# Fitting an antibody to the ParE toxin

An aspartate sat on a strand of our target, in the middle of an acidic stretch, with a leucine on the strand next door. The target was ParE, the toxin of the type II toxin-antitoxin system parDE from Geodermatophilaceae, and the binder was an antibody Fv.

The toxin: MAVVEFITAVLPDNPLCLSKPLTGPLSGLRSARRGDYRVLIEVDETDRRVLVVRVAHRAHAYRPPLPD

The starting antibody: VH: EVQLVESGGGLIQPGGSLRLSCAASGFTFSSSTMSWVRQAPGKGLEWVSVISPGGHTNYADSVKGRFTISRDNSKNTLYLQMSSLRAEDTAVYYCARKLAMAFRYWGQGTMVTVSS VL: DIQMTQSPFTLSASVGDRVTITCRASQSIDSLHNWYQQKPGKAPKLLIYAAGNLKSGVPSRFSGSESGTDFTLTISSLQPEDFATYYCQQSDLFPSTFGQGTKVEIK

Predicted starting complex, target first:
């Protein structure tokens, strides 16, 4: 599946280039796009890890409220 | 190395107020989601409050209207202003950095005791 | 609010044993559940995030799994440093909630 390959093989190499920061209630999260899907992430800079929060179709990716 | 150091705990009477502080270092505080989590003596963990980098806040129902979370990014410090304190607020209060919906880094906590 | 019910509350085990702790959610949740370890007088620490991902530095004897509303922490071969209290947490639905804890004791 293309979105799984993006998350596991592509996004980790360039997370800040391949994603954009979110604002408002979702600030702290970043969003990366693969086709009609959005991948919400955070970056643990101390562990150098990309942490996936949500993978969703763009129509549902930003639905409020996110769990705290 | 991530460090979170809480302070401001102590003994207070019911109805009183305290402000807790959490000094942060070793990570980019201004872009981090921060939370308070508490633990009553001998009991489990309870989420209390969260603040996003953009300043958006949320609270557990048990503390809504009485507690206010805030942050000062210029001082790398998280705060919890507690008012109208009750006996059931007695707990160790932990500062935590929230990442990917998990409390990934924790301080050692500060004890708040609310007692007559 | 989603209730997270851990079982057992207390578990007695010997070094080398396989230990399994179960956490059940009161309703369906996504894979946003986590496990924490806490030793007496210390802060909790994250072991497992997002169902089965080990935090950096956590030994590979720890694993997490899910089946329906049941989420399981397994320690494949218990070590002396693993005697502690373990908490599950869901963070899929607001408000985030914890299980009541499972104390793993020697013997």
């Amino acid at each position: 599946m293309a979105v799984v390959e993006f998350i596991t093989a592509v996004l980790p190499d360039n997370p800040l280039c391949l994603s954009k920061p979110l604002t408002g209630p979702l600030s702290g999260l970043r969003s990366a796009r693969r086709g009609d899907y959005r991948v919400l992430i955070e970056v643990d800079e101390t562990d150098r890890r990309v942490l996936v929060v949500r993978v969703a179709h763009r129509a549902h990716a930003y639905r409020p409220p996110l769990p705290d | 190395e991530v460090q979170l150091v809480e302070s401001g705990g102590g003994l207070i009477q019911p109805g009183g107020s305290l402000r807790l502080s959490c000094a942060a270092s070793g990570f980019t505080f201004s872009s981090s989601t921060m939370s308070w989590v508490r633990q009553a003596p001998g009991k489990g963990l309870e989420w209390v409050s969260v603040i996003s980098p953009g300043g958006h806040t949320n609270y557990a129902d048990s503390v809504k209207g009485r507690f206010t979370i805030s942050r000062d990014n210029s001082k790398n410090t998280l705060y919890l202003q507690m008012s109208s304190l009750r006996a059931e607020d007695t707990a160790v209060y932990y500062c935590a950095r929230k990442l990917a919906m998990a409390f990934r880094y924790w301080g050692q906590g500060t004890m708040v005791t609310v007692s007559s | 609010d989603i209730q997270m019910t851990q079982s057992p509350f207390t578990l007695s085990a010997s070094v080398g044993d396989r230990v399994t702790i179960t956490c059940r959610a009161s309703q369906s949740i996504d894979s946003l559940h986590n496990w924490y370890q806490q030793k007496p007088g210390k802060a909790p620490k994250l072991l497992i995030y997002a169902a089965g991902n080990l935090k950096s530095g956590v030994p590979s004897r720890f694993s997490g799994s899910e089946s329906g509303t049941d989420f399981t922490l397994t320690i494949s071969s218990l070590q002396p440093e693993d005697f502690a209290t373990y908490y599950c947490q869901q963070s899929d639905l607001f408000p985030s909630t914890f299980g009541q804890g499972t104390k793993v004791e020697i013997k």

The complexes were all modeled, so structures and binding outcomes alike were predictions rather than measurements. HC and LC mark the antibody's heavy and light chains, each numbered sequentially. Every step mutated the parent sequence, meaning the best design up to then, and was compared with it.

## 1. HC G54T/Y105P

Probably, by this prediction, HC G54T/Y105P left the binder holding the toxin less tightly. In CDR-H2, the G54 backbone had hydrogen-bonded to toxin S27. In CDR-H3, Y105 had hydrogen-bonded to toxin D44 and T46, which proline cannot do. The variant had no reliable pose, and neither mutation could be blamed alone.

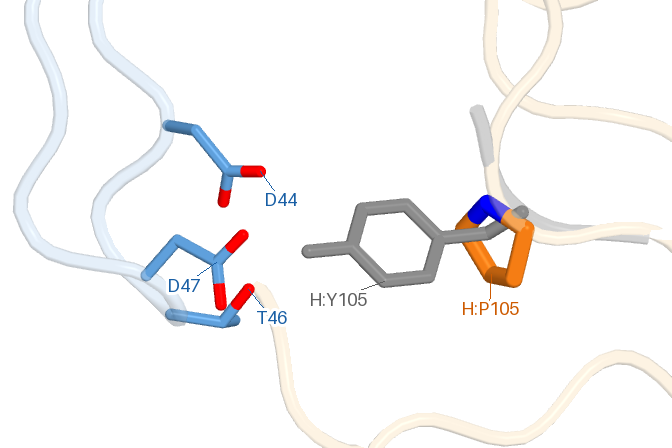
HC Y105P, overlaid on the parent's pose near toxin D44, T46 and D47, with the old side chain gray, the new one orange and the toxin blue. Throughout, dashed lines are the polar contacts of just the one model drawn; the text goes by what most predictions agree on, which may be fewer bonds.

## 2. HC L99F

The thing to know about HC L99F is that it weakened the predicted interaction. This CDR-H3 leucine had nestled against toxin E42, D44 and L51. With phenylalanine the complex became uncertain, perhaps because a rigid ring was too bulky there.

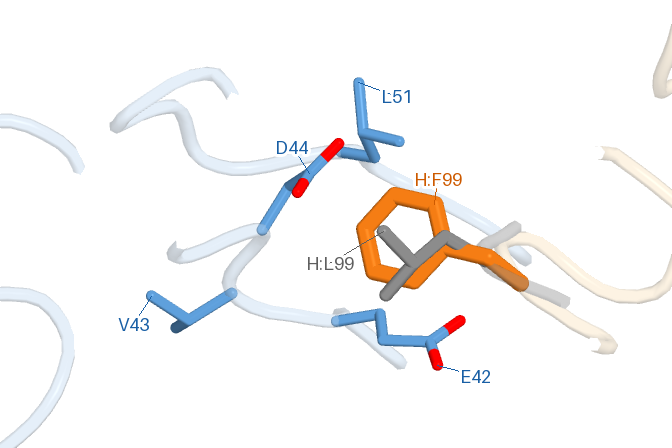
HC L99F beside toxin E42, V43, D44 and L51.

## 3. LC S96D

LC S96D: essentially no change in predicted binding. Neither residue at this CDR-L3 position held a steady contact with the toxin. Elsewhere, HC R104 lost its salt bridge to toxin D47, at no evident cost.

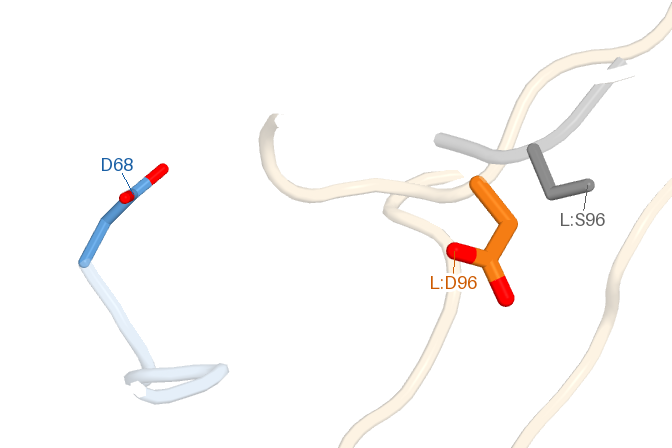
LC S96D near toxin D68.

## 4. LC D92Y

In this model, LC D92Y appeared to leave binding no better or worse. The CDR-L3 aspartate had grazed toxin P67, and tyrosine merely grazed L66. LC K55 and S56 picked up toxin D47, while HC Y105 traded its hydrogen bond to toxin T46 for packing.

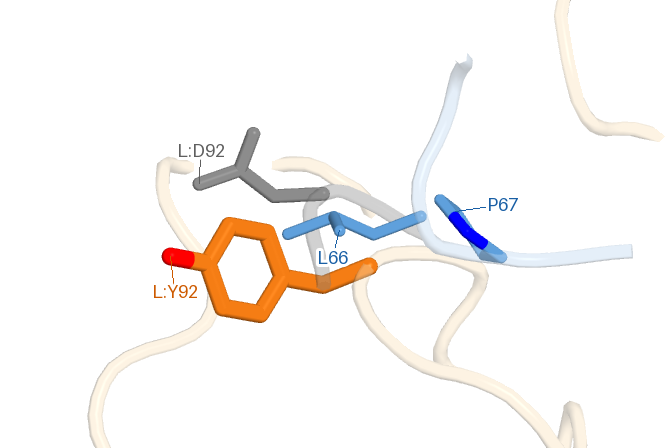
LC D92Y near toxin L66 and P67.

## 5. HC G26F/P53S

The HC G26F/P53S variant's predicted binding paralleled the parent's. Position 26, in CDR-H1, only brushed toxin T46 with either residue. In CDR-H2, serine gave up proline's packing on toxin S27 and G28, and the neighboring hydrogen bonds to S27 vanished too. LC S56 gained contact with toxin R49, but the contacts did not clearly explain the tie.

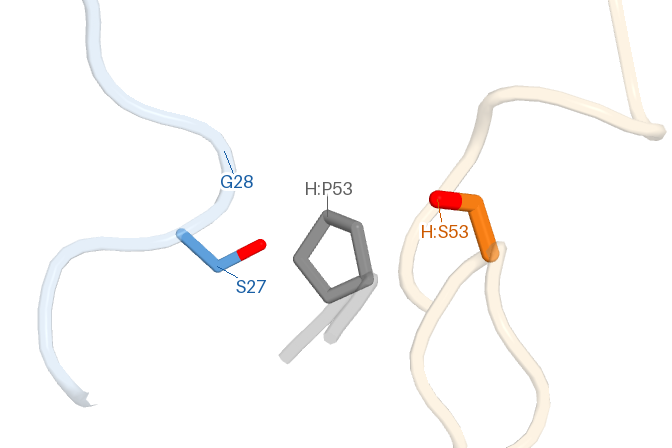
HC P53S beside toxin S27 and G28.

## 6. HC R104F/LC Y49I

HC R104F/LC Y49I probably loosened binding, according to the model. R104, in CDR-H3, had formed salt bridges with toxin D44 and D47. Both it and the framework residue LC Y49 had rested on toxin L51. No trustworthy pose emerged. Losing the charge was a plausible cause, though the mutations came together.

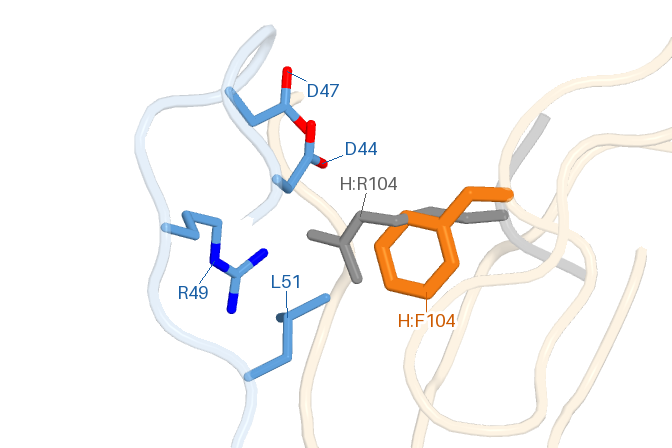
HC R104F among toxin D44, D47, R49 and L51.

## 7. HC R104W

The point about HC R104W is that it weakened the computed interaction. Here the arginine alone was replaced, and again the pose was unresolved. Tryptophan could cover a leucine but could not pair with aspartates. I inferred that positive charge suited this spot, even with toxin R49 nearby.

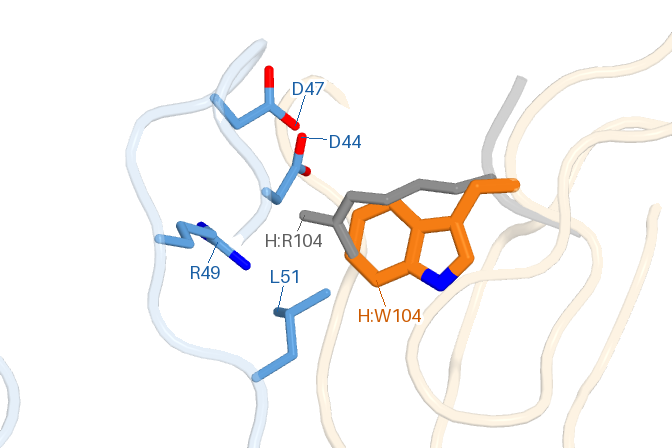
HC R104W among toxin D44, D47, R49 and L51.

## 8. HC S52N

HC S52N: a far better binder, as predicted. The CDR-H2 serine had hydrogen-bonded to toxin S27. Asparagine's longer amide reached the backbone of toxin G24 and P25 while packing on S27. The contacts at toxin D47 and T46 also shifted as in step 4, where binding had not budged, so the new backbone bonds seemed the likelier cause. This became the parent sequence.

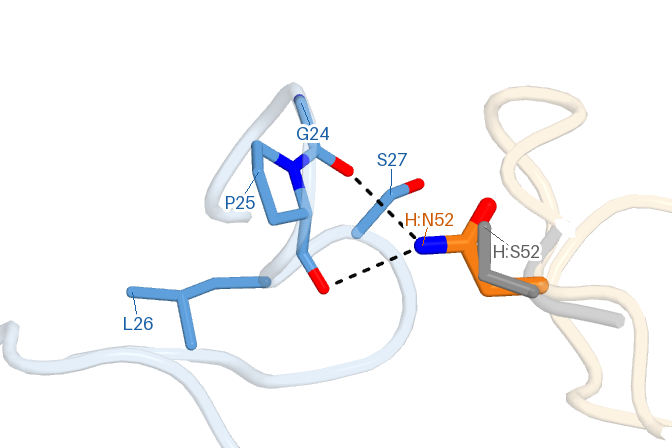
HC S52N beside toxin G24, P25, L26 and S27.

## 9. LC K55G

In this model, LC K55G appeared to make the antibody worse at binding. Glycine erased the salt bridge from CDR-L2 to toxin D47. LC S56 hydrogen-bonded to D47 instead, and HC M101 found toxin V53, but these apparently could not replace the charge pair.

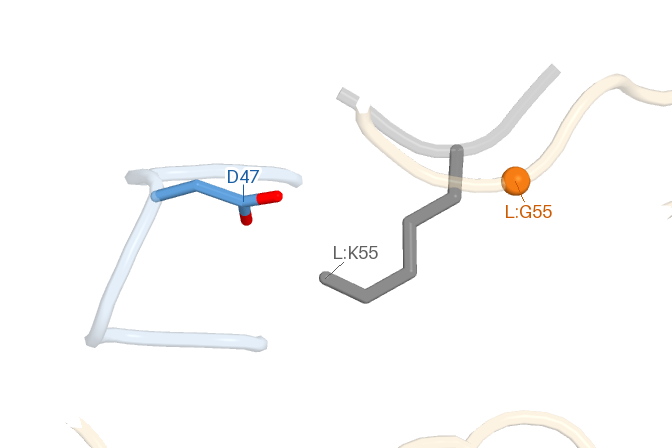
LC K55G near toxin D47.

## 10. HC K98H

The HC K98H variant's predicted binding fell far below the parent's. This CDR-H3 lysine had held the toxin's last residue, D68, through a salt bridge, a backbone hydrogen bond and packing. Histidine, shorter and mostly neutral, probably could not do that job, and no dependable pose remained.

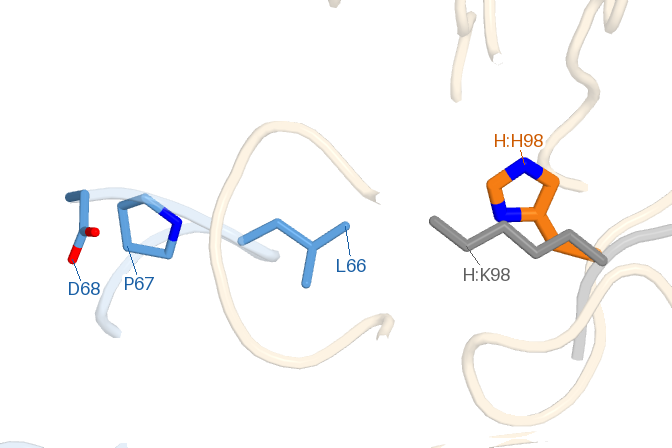
HC K98H near toxin L66, P67 and D68.

## 11. LC S96F

LC S96F probably left the modeled binder holding on less tightly. In this parent, unlike in step 3, the serine hydrogen-bonded to toxin D68. Phenylalanine made no steady contact, and HC V50 and K98 lost their packing on D68. The ring may have crowded the toxin's tail away.

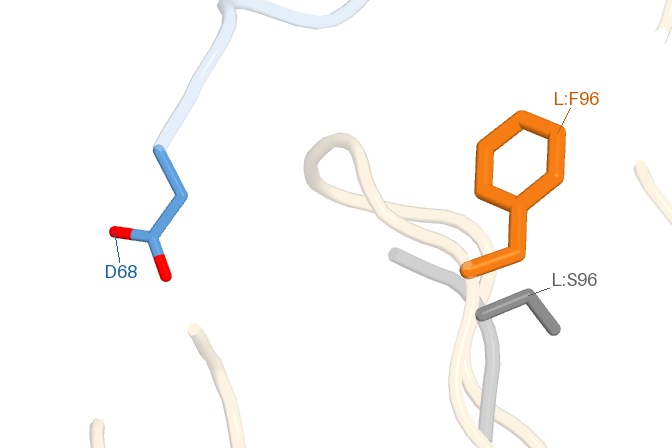
LC S96F near toxin D68.

## 12. LC P95S

The thing to know about LC P95S is that it strengthened the predicted interaction. Neither residue had steady contact with the toxin, but the pose shifted. The CDR-L3 neighbors L93 and F94 settled onto toxin L29 and P25, respectively, while the HC lost some contact with toxin D68 and S27. Removing proline may have freed the loop to fit. This mutation was carried forward.

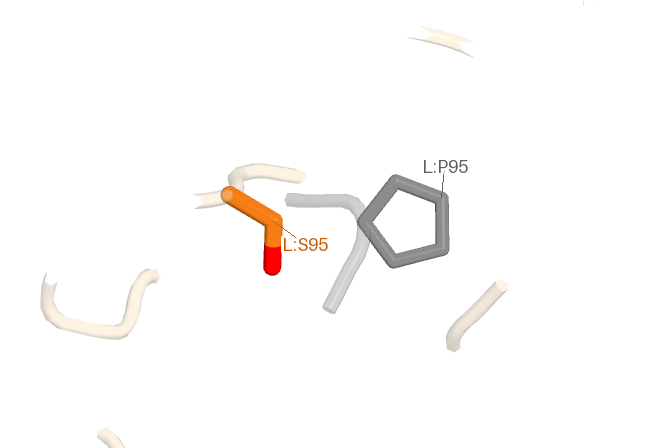
LC P95S, with no toxin residue close enough to draw.

## 13. HC G54A/LC L32H

HC G54A/LC L32H: a better binder in the prediction. In CDR-H2, alanine packed on toxin G24, replacing glycine's backbone bond to S27. In CDR-L1, where leucine had made no lasting contact, histidine lay against toxin V53 and hydrogen-bonded to its backbone. HC H56 lost a bond to toxin G24, and LC F94 left toxin P25. I could not divide the credit, and both mutations joined the parent sequence.

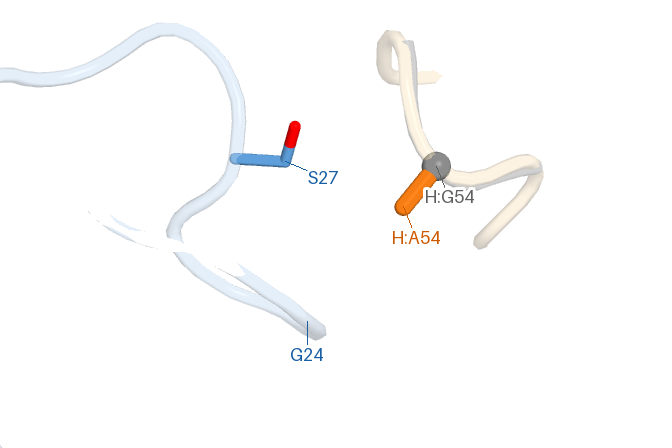
HC G54A near toxin G24 and S27, with the parent overlaid on the variant's pose.

## 14. HC A100L

In this model, HC A100L appeared to leave the antibody a poorer binder. Leucine kept alanine's backbone bond to toxin E42 and spread across E42, V43, D44, R49 and L51. However, HC R97 lost its salt bridge to toxin E45, HC V2 left toxin T46, and HC R104 left toxin L51. The extra bulk seemed to displace useful contacts as it made its own.

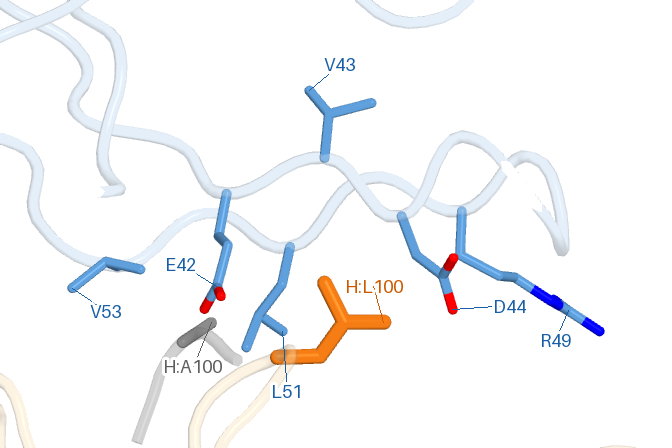
HC A100L among toxin E42, V43, D44, R49, L51 and V53.

## 15. HC T57R

The HC T57R variant's computed binding matched the parent's. The CDR-H2 threonine had only skimmed toxin D68, and arginine found no steady partner despite the opposite charge. LC F94 regained toxin P25, to no clear benefit.

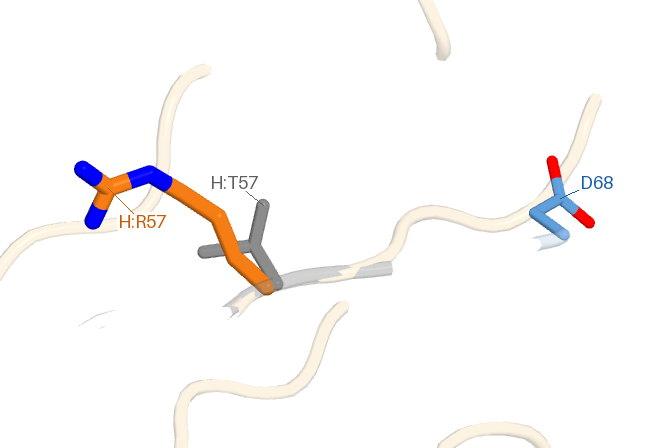
HC T57R near toxin D68.

## 16. LC S56D

Probably, LC S56D left predicted binding just as tight. Like serine, the CDR-L2 aspartate packed on toxin D47. It added a salt bridge to toxin R49 but put like charges together at D47, and the effects may have canceled.

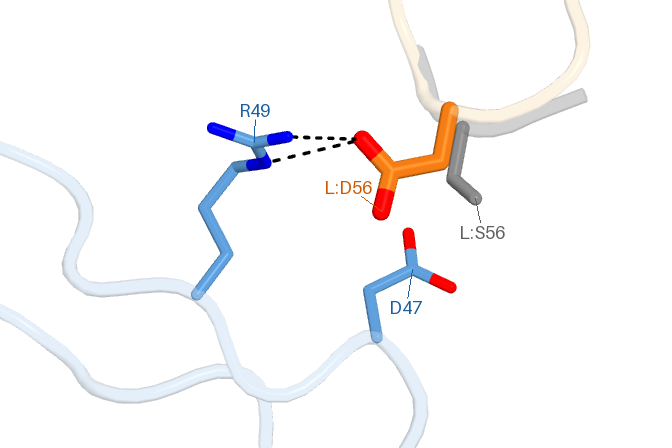
LC S56D beside toxin D47 and R49.

## What the toxin wanted

The best design came from step 13 and carried HC S52N/G54A and LC L32H/P95S. It had a confidently modeled interface and was predicted to bind far better than the start.

Its sequence: VH: EVQLVESGGGLIQPGGSLRLSCAASGFTFSSSTMSWVRQAPGKGLEWVSVINPAGHTNYADSVKGRFTISRDNSKNTLYLQMSSLRAEDTAVYYCARKLAMAFRYWGQGTMVTVSS VL: DIQMTQSPFTLSASVGDRVTITCRASQSIDSHHNWYQQKPGKAPKLLIYAAGNLKSGVPSRFSGSESGTDFTLTISSLQPEDFATYYCQQSDLFSSTFGQGTKVEIK

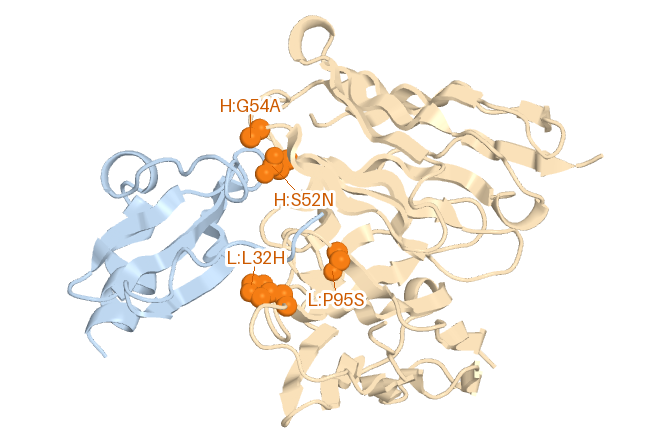
The final complex, with the toxin pale blue, the antibody pale orange and the mutated side chains as orange spheres.

The predictions favored positive charge facing the toxin's acidic stretch: HC R104 at D44 and D47, LC K55 at D47, and HC R97 at E45. HC Y105 added a hydrogen bond to toxin D44, and LC D30, never mutated, paired with toxin R54 and R63. Along the strands, modest side chains suited HC 99 and 100, with LC Y49 resting on toxin L51.

The models also favored polar groups that reached the toxin's backbone, most clearly HC N52 at G24 and P25, and possibly LC H32 at V53. Serine was preferred to proline at LC 95, in a loop whose L93 and F94 ended up against toxin P65.

They argued against aromatics at HC 99, HC 104 and LC 96, leucine at HC 100, and removing the charge of LC K55 or HC K98, although K98 was not among the final design's main contacts. New charges at the rim brought no predicted gain.